# Antibody substitutions against a DUF4031 domain-containing protein

The target is a DUF4031 domain-containing protein.

Target sequence: MENLTYITDKKRHLICEPYSLENLHRMAVELNINACWFHGGKYPHYDIPKRRIADIEERCKIVRPRELLQIIKDNQ

Starting antibody Fv, numbered sequentially along each chain: VH: EVQLVESGPALVKPTQTLTLTCSFSGFSLDDDDVADSWIRQPPGKALEWLALIRTIDGDSYITYSSSLKTRLTISKDTSKSQVVLTMTNMDPVDTATYYCARSNPSDRSPSVEFGLWGRGTLVTVSS VL: QPVLTQPPSASGTPGQRVTISCSGSSSLLNYVGVSWYQQVPGTAPKLLIYGNNKRPSGVPDRFSGSKSATSASLAISGLQSEDEADYYCAAYDLSLNPYYVFGGGTKLTVL

Here is the predicted structure of the unmutated complex.
Amino acid sequence: MENLTYITDKKRHLICEPYSLENLHRMAVELNINACWFHGGKYPHYDIPKRRIADIEERCKIVRPRELLQIIKDNQ
Amino acid sequence: EVQLVESGPALVKPTQTLTLTCSFSGFSLDDDDVADSWIRQPPGKALEWLALIRTIDGDSYITYSSSLKTRLTISKDTSKSQVVLTMTNMDPVDTATYYCARSNPSDRSPSVEFGLWGRGTLVTVSS
Amino acid sequence: QPVLTQPPSASGTPGQRVTISCSGSSSLLNYVGVSWYQQVPGTAPKLLIYGNNKRPSGVPDRFSGSKSATSASLAISGLQSEDEADYYCAAYDLSLNPYYVFGGGTKLTVL
Repeated sequence: MENLTYITDKKRHLICEPYSLENLHRMAVELNINACWFHGGKYPHYDIPKRRIADIEERCKIVRPRELLQIIKDNQ
Repeated sequence: EVQLVESGPALVKPTQTLTLTCSFSGFSLDDDDVADSWIRQPPGKALEWLALIRTIDGDSYITYSSSLKTRLTISKDTSKSQVVLTMTNMDPVDTATYYCARSNPSDRSPSVEFGLWGRGTLVTVSS
Repeated sequence: QPVLTQPPSASGTPGQRVTISCSGSSSLLNYVGVSWYQQVPGTAPKLLIYGNNKRPSGVPDRFSGSKSATSASLAISGLQSEDEADYYCAAYDLSLNPYYVFGGGTKLTVL
């Protein structure tokens, strides 16, 4: 399995690289994030549960919100 | 702990709109840490999921059963600790026990599971 | 339309091990944990298993779960008369328009 880089914008949005639906769901399993936090639609991502912000963010690369959105767009 | 109670009419006529309220009481987690759902069960039949709602920073994120989507509206009023389901154009086949249920998404679990259920309210749709 | 398929019934005698299957597509089951619910007639469902194989507090360890790419299984060892109930598997479909899916249910009879 390929290693994932977890990415957040510190606005509770969470994605990964390489970006794909498969890798998003794999990320959620690796981080034990409940599936109900998946945000489908045009820009798929996970939301970070409020109580999990500190422990998940310490595992993430931090980017600006515009950069997070651009990663999603570039891989659609 | 948290208790869930469904309320609404026991009898509805065909074509009418059903409104059900789920009230949450007791000490509970932050509303931003939970997901709430409505599930129904016709007498003698299987459970059928209807809708799920969660909030994040005051915004609601909602999913609906695809077959019933045009008839359903779910909303949550966190200040009242209530979740409301509206279902339009009721028909006798919609006769069922309606349950509200709560999932705790912060359980460090990659599944969606409803650990808290109301006792259910029977809604009969009849002329 | 994803479905979770369960046998409509199962049976066993006290002390036996019984399993209840839950079949689904790999697209439904690969990325999300399966939950199992017990429903005694006239009562609300009760969560038995979440995350494929985890038990909530208060659920006896004679209930266990497992999952493969297309199937999940609930096992009940040391079967007791009070285990007579309906059992449902469930999963959250992680398509771009997510929704929750219950299996059709299995009526367990303890002979």

All structures and binding outcomes here are computed rather than measured.

## The light-chain loops and their neighbours

Problem 1. Heavy-chain S111 hydrogen-bonds through its backbone to target N34, and light-chain L96 rests against target L21 and P44. Would S111->H with L96->I mature affinity?

Solution. No, predicted affinity erodes, so the start remains the working design. H111 keeps the bond, while I96 trades target P44 for G41. Isoleucine may fit less well, but neither substitution is tested alone.

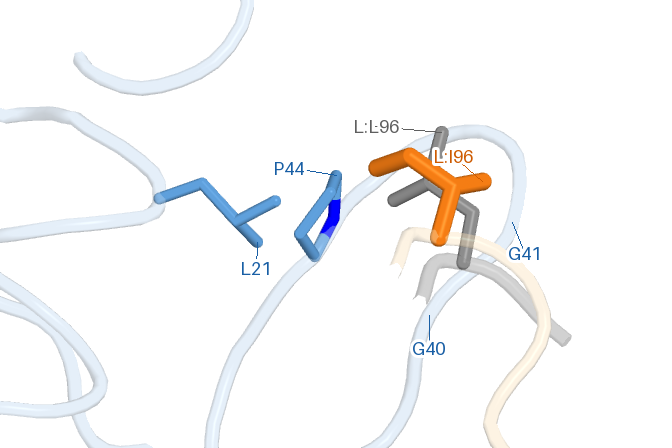
Light-chain L96->I (old side chain gray, new orange) with target L21, G40, G41 and P44 (blue). These views use one predicted model apiece and draw its polar contacts as dashes; the text goes by what most predictions agree on, which may be fewer bonds.

Problem 2. Light-chain Y92 lies against target A35 and C36. Does Y92->H reduce the binder's hold?

Solution. Yes, the predicted hold is greatly reduced. Histidine reaches only A35. These small target residues probably suit a larger, less polar ring.

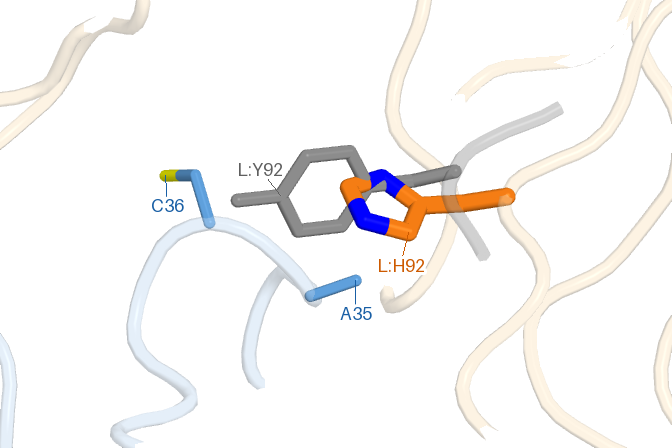
Light-chain Y92->H with target A35 and C36.

Problem 3. Heavy-chain S109 forms backbone hydrogen bonds with target N32 and N34, and light-chain Y31 contacts target E22 and H25. What's the verdict on S109->I with Y31->R?

Solution. Unfavourable, with weaker predicted binding. Both new residues only graze the target, so the lost bonds, the lost ring packing or both may be responsible.

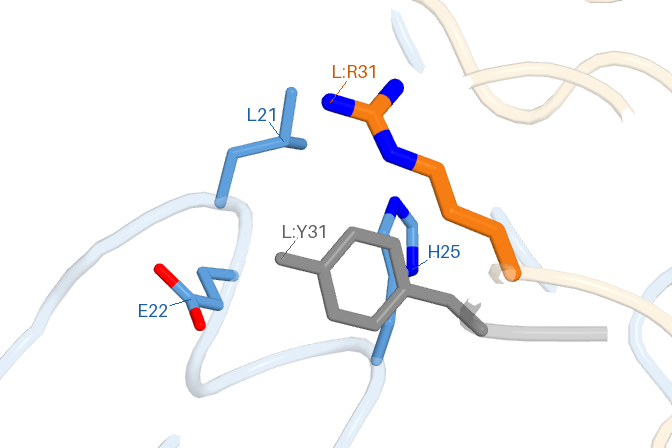
Light-chain Y31->R with target L21, E22 and H25.

## CDR-H2 and the CDR3 loops

Problem 4. Heavy-chain R54 contacts target C36 and W37, hydrogen-bonds to the C36 backbone and forms a salt bridge with target D47. Would R54->L mature affinity?

Solution. No, modelled affinity erodes. Leucine preserves the packing but cannot make the polar contacts, which suggests that bulk alone is insufficient.

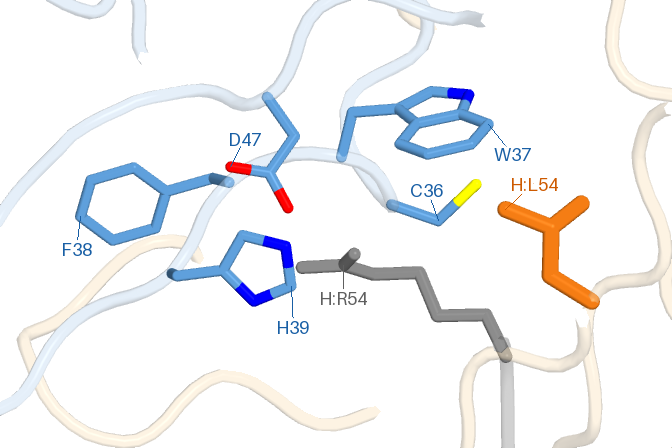
Heavy-chain R54->L with target C36, W37 and D47.

Problem 5. Heavy-chain P110, in CDR-H3, touches target V29. Does P110->T loosen the hold?

Solution. No, the predicted hold becomes firmer, and T110 joins the working design. It still touches V29 and adds a backbone hydrogen bond with target A35. Removing proline's rigid ring may let the loop settle better.

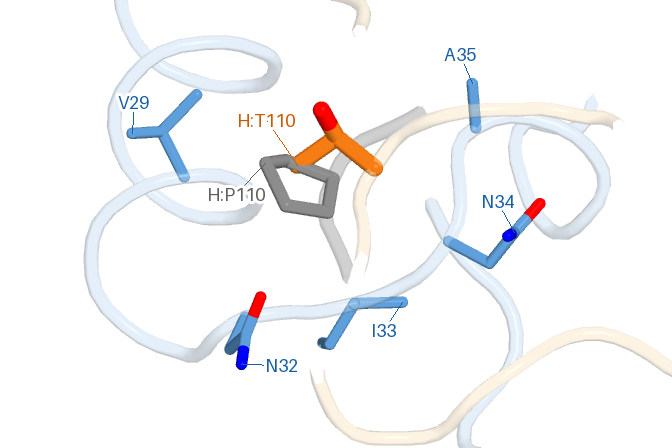
Heavy-chain P110->T with target V29 and A35.

Problem 6. Heavy-chain R108 makes a backbone hydrogen bond to target N32 but sits near the similarly charged target R52. What's the verdict on R108->S?

Solution. Unfavourable, with far weaker predicted binding. Serine makes no lasting contact, and heavy-chain P105 loses its packing against target N34 and C36. Arginine may help position the loop despite the repulsion.

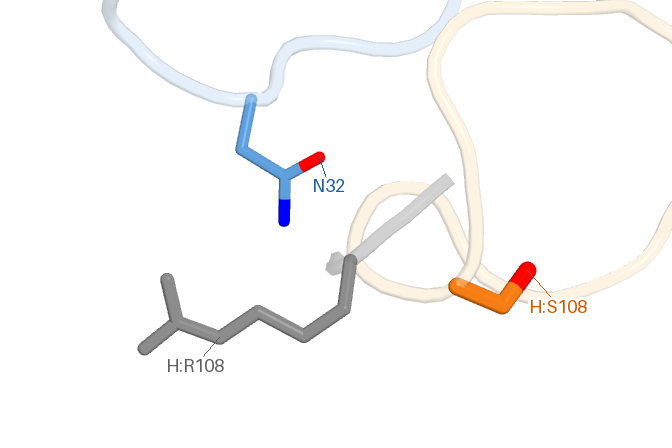
Heavy-chain R108->S with target N32.

Problem 7. Light-chain S95, in CDR-L3, only brushes target F38. Would S95->V count as affinity-maturing?

Solution. No, predicted affinity erodes sharply. Valine also just brushes F38, so its own contacts do not explain the drop. Heavy-chain P105 again loses its packing, suggesting an indirect effect.

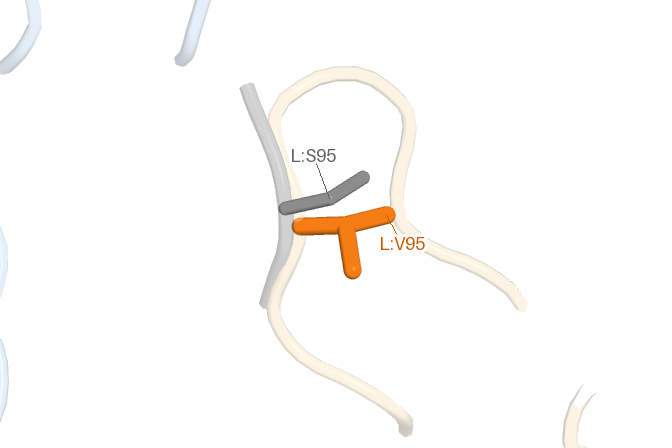
Light-chain S95->V, with no target residue near enough to draw.

Problem 8. Heavy-chain D107 forms a salt bridge with target R51 and touches target R52. Does D107->S reduce the hold?

Solution. No, the modelled hold becomes firmer, and S107 is carried forward. Serine gives up the salt bridge and only skims target N32 and N34, so the contacts leave this gain unexplained.

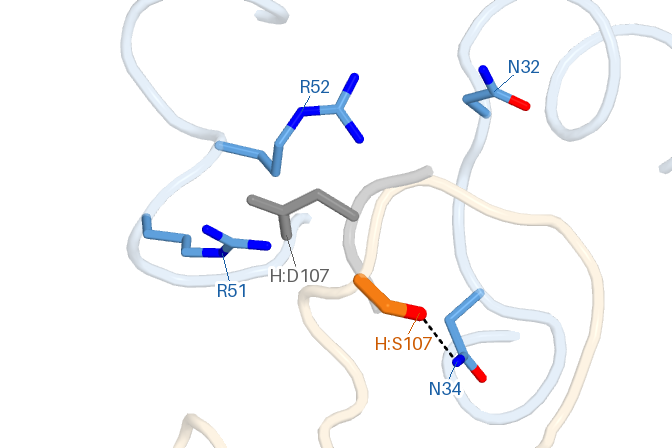
Heavy-chain D107->S with target N32, N34, R51 and R52.

## Around target N34 and C36

Problem 9. Heavy-chain A35, in CDR-H1, grazes target C36, while heavy-chain G58 has no stable target contact. What's the verdict on A35->V with G58->D?

Solution. Unfavourable: predicted binding weakens. Valine packs against C36, and D58 finds no partner. Heavy-chain D30 and D32 lose their salt bridges to target K50 and R12, which may outweigh the added packing. Either substitution could be responsible.

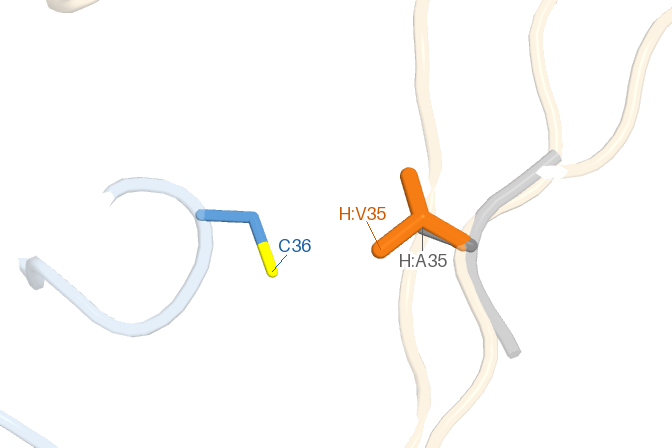
Heavy-chain A35->V with target C36.

Problem 10. Heavy-chain S103, in CDR-H3, lightly touches target N34, and light-chain D93 has no regular partner on the target. Would S103->L with D93->Y mature affinity?

Solution. Yes, predicted affinity matures, and both enter the working design. L103 packs against target C36, heavy-chain E113 gains a hydrogen bond to target N34, and Y93 makes no lasting contact. Leucine plausibly suits the nonpolar cysteine, though the gain belongs to the pair.

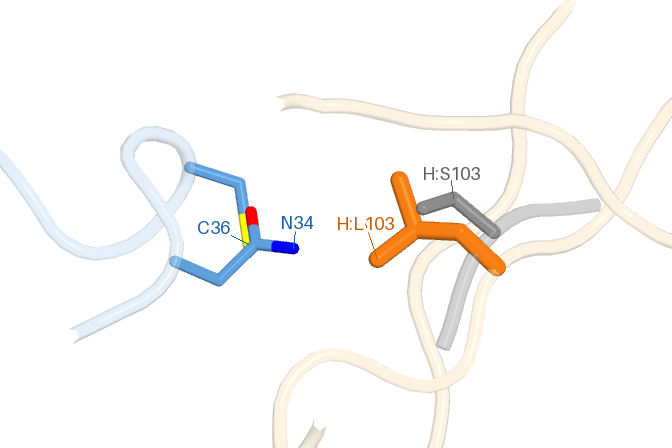
Heavy-chain S103->L with target N34 and C36.

Problem 11. Heavy-chain V112 sits against target A35 and C36. Does V112->N weaken the hold?

Solution. Yes, the computed hold is reduced. Asparagine adds hydrogen bonds with target N34 and C36 but leaves A35. Those bonds may not repay the cost of burying a polar amide.

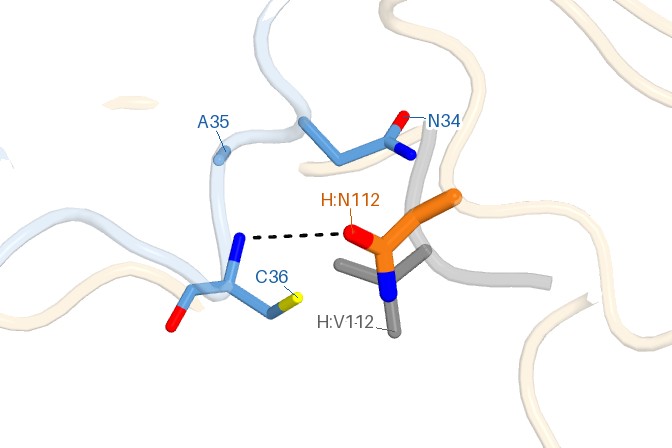
Heavy-chain V112->N with target N34, A35 and C36.

## The target's helices and charged residues

Problem 12. Light-chain Y31 now lies along target E22, H25, R26 and V29, hydrogen-bonding to E22. What's the verdict on Y31->F?

Solution. Neutral. Predicted binding is about the same, and Y31 stays. Phenylalanine keeps the packing without the hydrogen bond, so the ring seems to matter more than the hydroxyl.

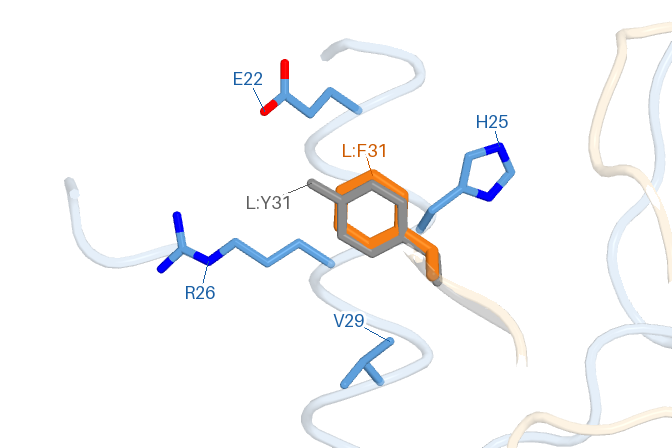
Light-chain Y31->F with target E22, H25, R26 and V29.

Problem 13. Heavy-chain R54 and R108 now form salt bridges with target D47 and D55, respectively. Would R54->Y with R108->Q mature affinity?

Solution. No, expected affinity erodes. Y54 touches target W37 and hydrogen-bonds to D47, and Q108 touches target R52, but the salt bridges are gone. Together with the earlier single substitutions, this suggests that both sites prefer arginine.

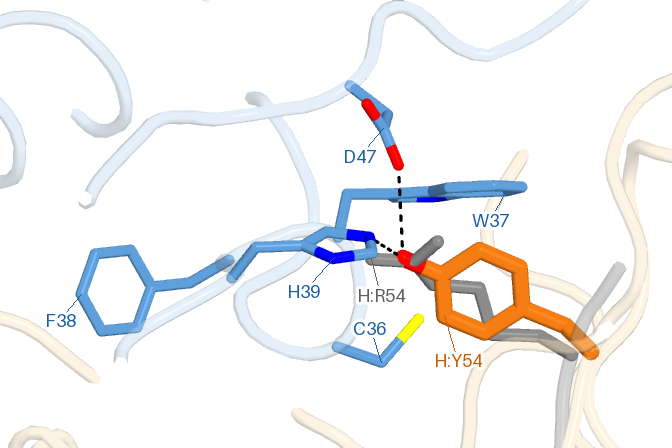
Heavy-chain R54->Y with target C36, W37 and D47.

Problem 14. Heavy-chain S107 now hydrogen-bonds to target N34, and heavy-chain T110 touches target V29. Does S107->D with T110->R reduce the hold?

Solution. No, the predicted hold is essentially unaffected, and neither is kept. D107 contacts target R51 and R52. R110 spreads over target A28, V29 and A35 and hydrogen-bonds to target I33 and Y46. Since serine outperforms aspartate at 107 in trial 8, a gain from R110 may be offsetting a loss.

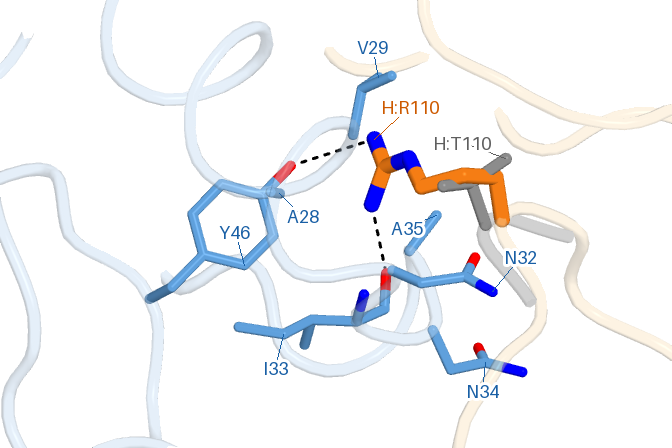
Heavy-chain T110->R with target A28, V29, I33, A35 and Y46.

## CDR-L3 and the heavy-chain loops

Problem 15. Heavy-chain D32 forms a salt bridge with target R12 and touches target K50, while light-chain Y92 contacts target A35. What's the verdict on D32->E with Y92->H?

Solution. Unfavourable, with far weaker modelled binding. E32 switches to target R51. H92 gains a hydrogen bond to target N34, while heavy-chain S107 and S109 lose theirs. Given trial 2, histidine may explain much of the drop.

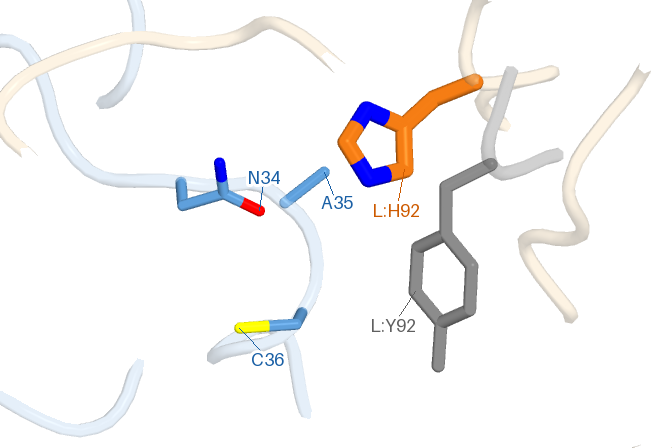
Light-chain Y92->H with target N34, A35 and C36.

Problem 16. Heavy-chain T110 meets target V29, and light-chain Y92 meets target A35. Would T110->V with Y92->F be affinity-maturing?

Solution. No, predicted affinity erodes. Both contacts survive and F92 adds target C36, but heavy-chain S107 and E113 lose their hydrogen bonds to target N34. Each substitution removes a hydroxyl, and either loss might disturb that polar network.

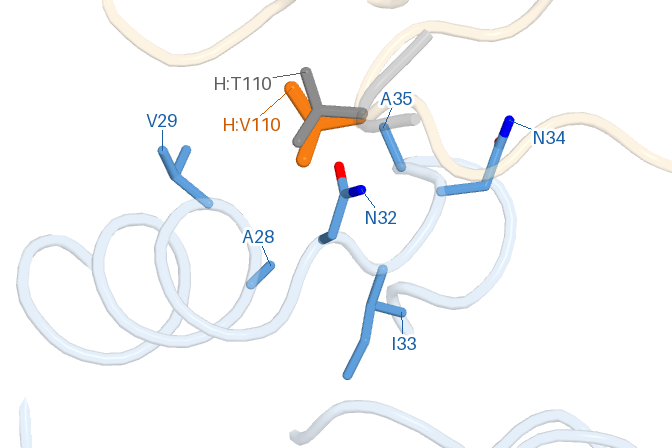
Heavy-chain T110->V with target V29, N34 and A35.

Problem 17. Light-chain L96 contacts target L21 and P44 and shares a backbone hydrogen bond with target G41. Does L96->P loosen the hold?

Solution. Yes, the predicted hold is reduced. Proline keeps none of these contacts, probably because it lacks both leucine's reach and a backbone NH.

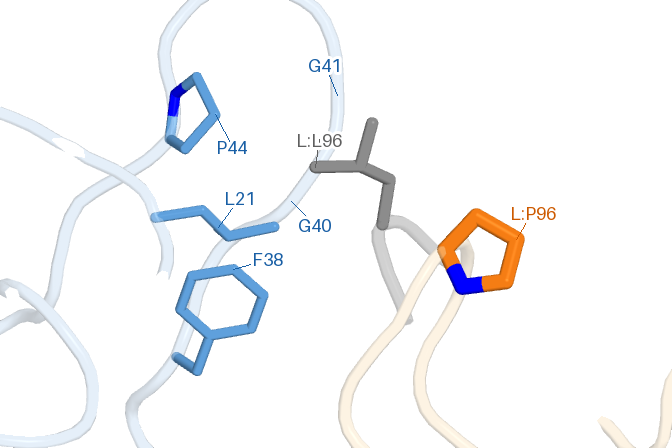
Light-chain L96->P with target L21, G41 and P44.

## What this target wants from a binder

The best design comes from trial 10 and carries heavy-chain S103->L, D107->S and P110->T with light-chain D93->Y. It is predicted to bind far better than the start, with a confidently modelled interface.

Final design: VH: EVQLVESGPALVKPTQTLTLTCSFSGFSLDDDDVADSWIRQPPGKALEWLALIRTIDGDSYITYSSSLKTRLTISKDTSKSQVVLTMTNMDPVDTATYYCARLNPSSRSTSVEFGLWGRGTLVTVSS VL: QPVLTQPPSASGTPGQRVTISCSGSSSLLNYVGVSWYQQVPGTAPKLLIYGNNKRPSGVPDRFSGSKSATSASLAISGLQSEDEADYYCAAYYLSLNPYYVFGGGTKLTVL

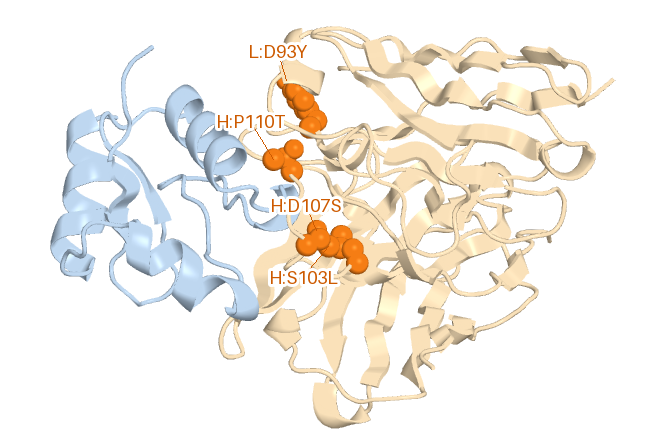
The final complex, with the target pale blue, the binder pale orange and side chains that differ from the start as orange spheres.

The predictions favour hydrophobic cover over target A35 and C36, supplied by heavy-chain L103 and V112 and light-chain Y92. Beside this patch, target N34 takes hydrogen bonds from heavy-chain S107, E113 and the CDR-H3 backbone. In that loop, serine is preferred to aspartate at 107, and threonine to proline at 110.

They also favour arginine at heavy-chain 54 and 108, facing target D47 and D55, while the CDR-H1 aspartates pair with target R12, K50 and R51. The light chain does best with an aromatic ring at 31 along the target helix and with leucine at 96.

The substitutions to avoid, each predicted to weaken binding on its own, are heavy-chain R54->L, R108->S and V112->N, and light-chain Y92->H, S95->V and L96->P.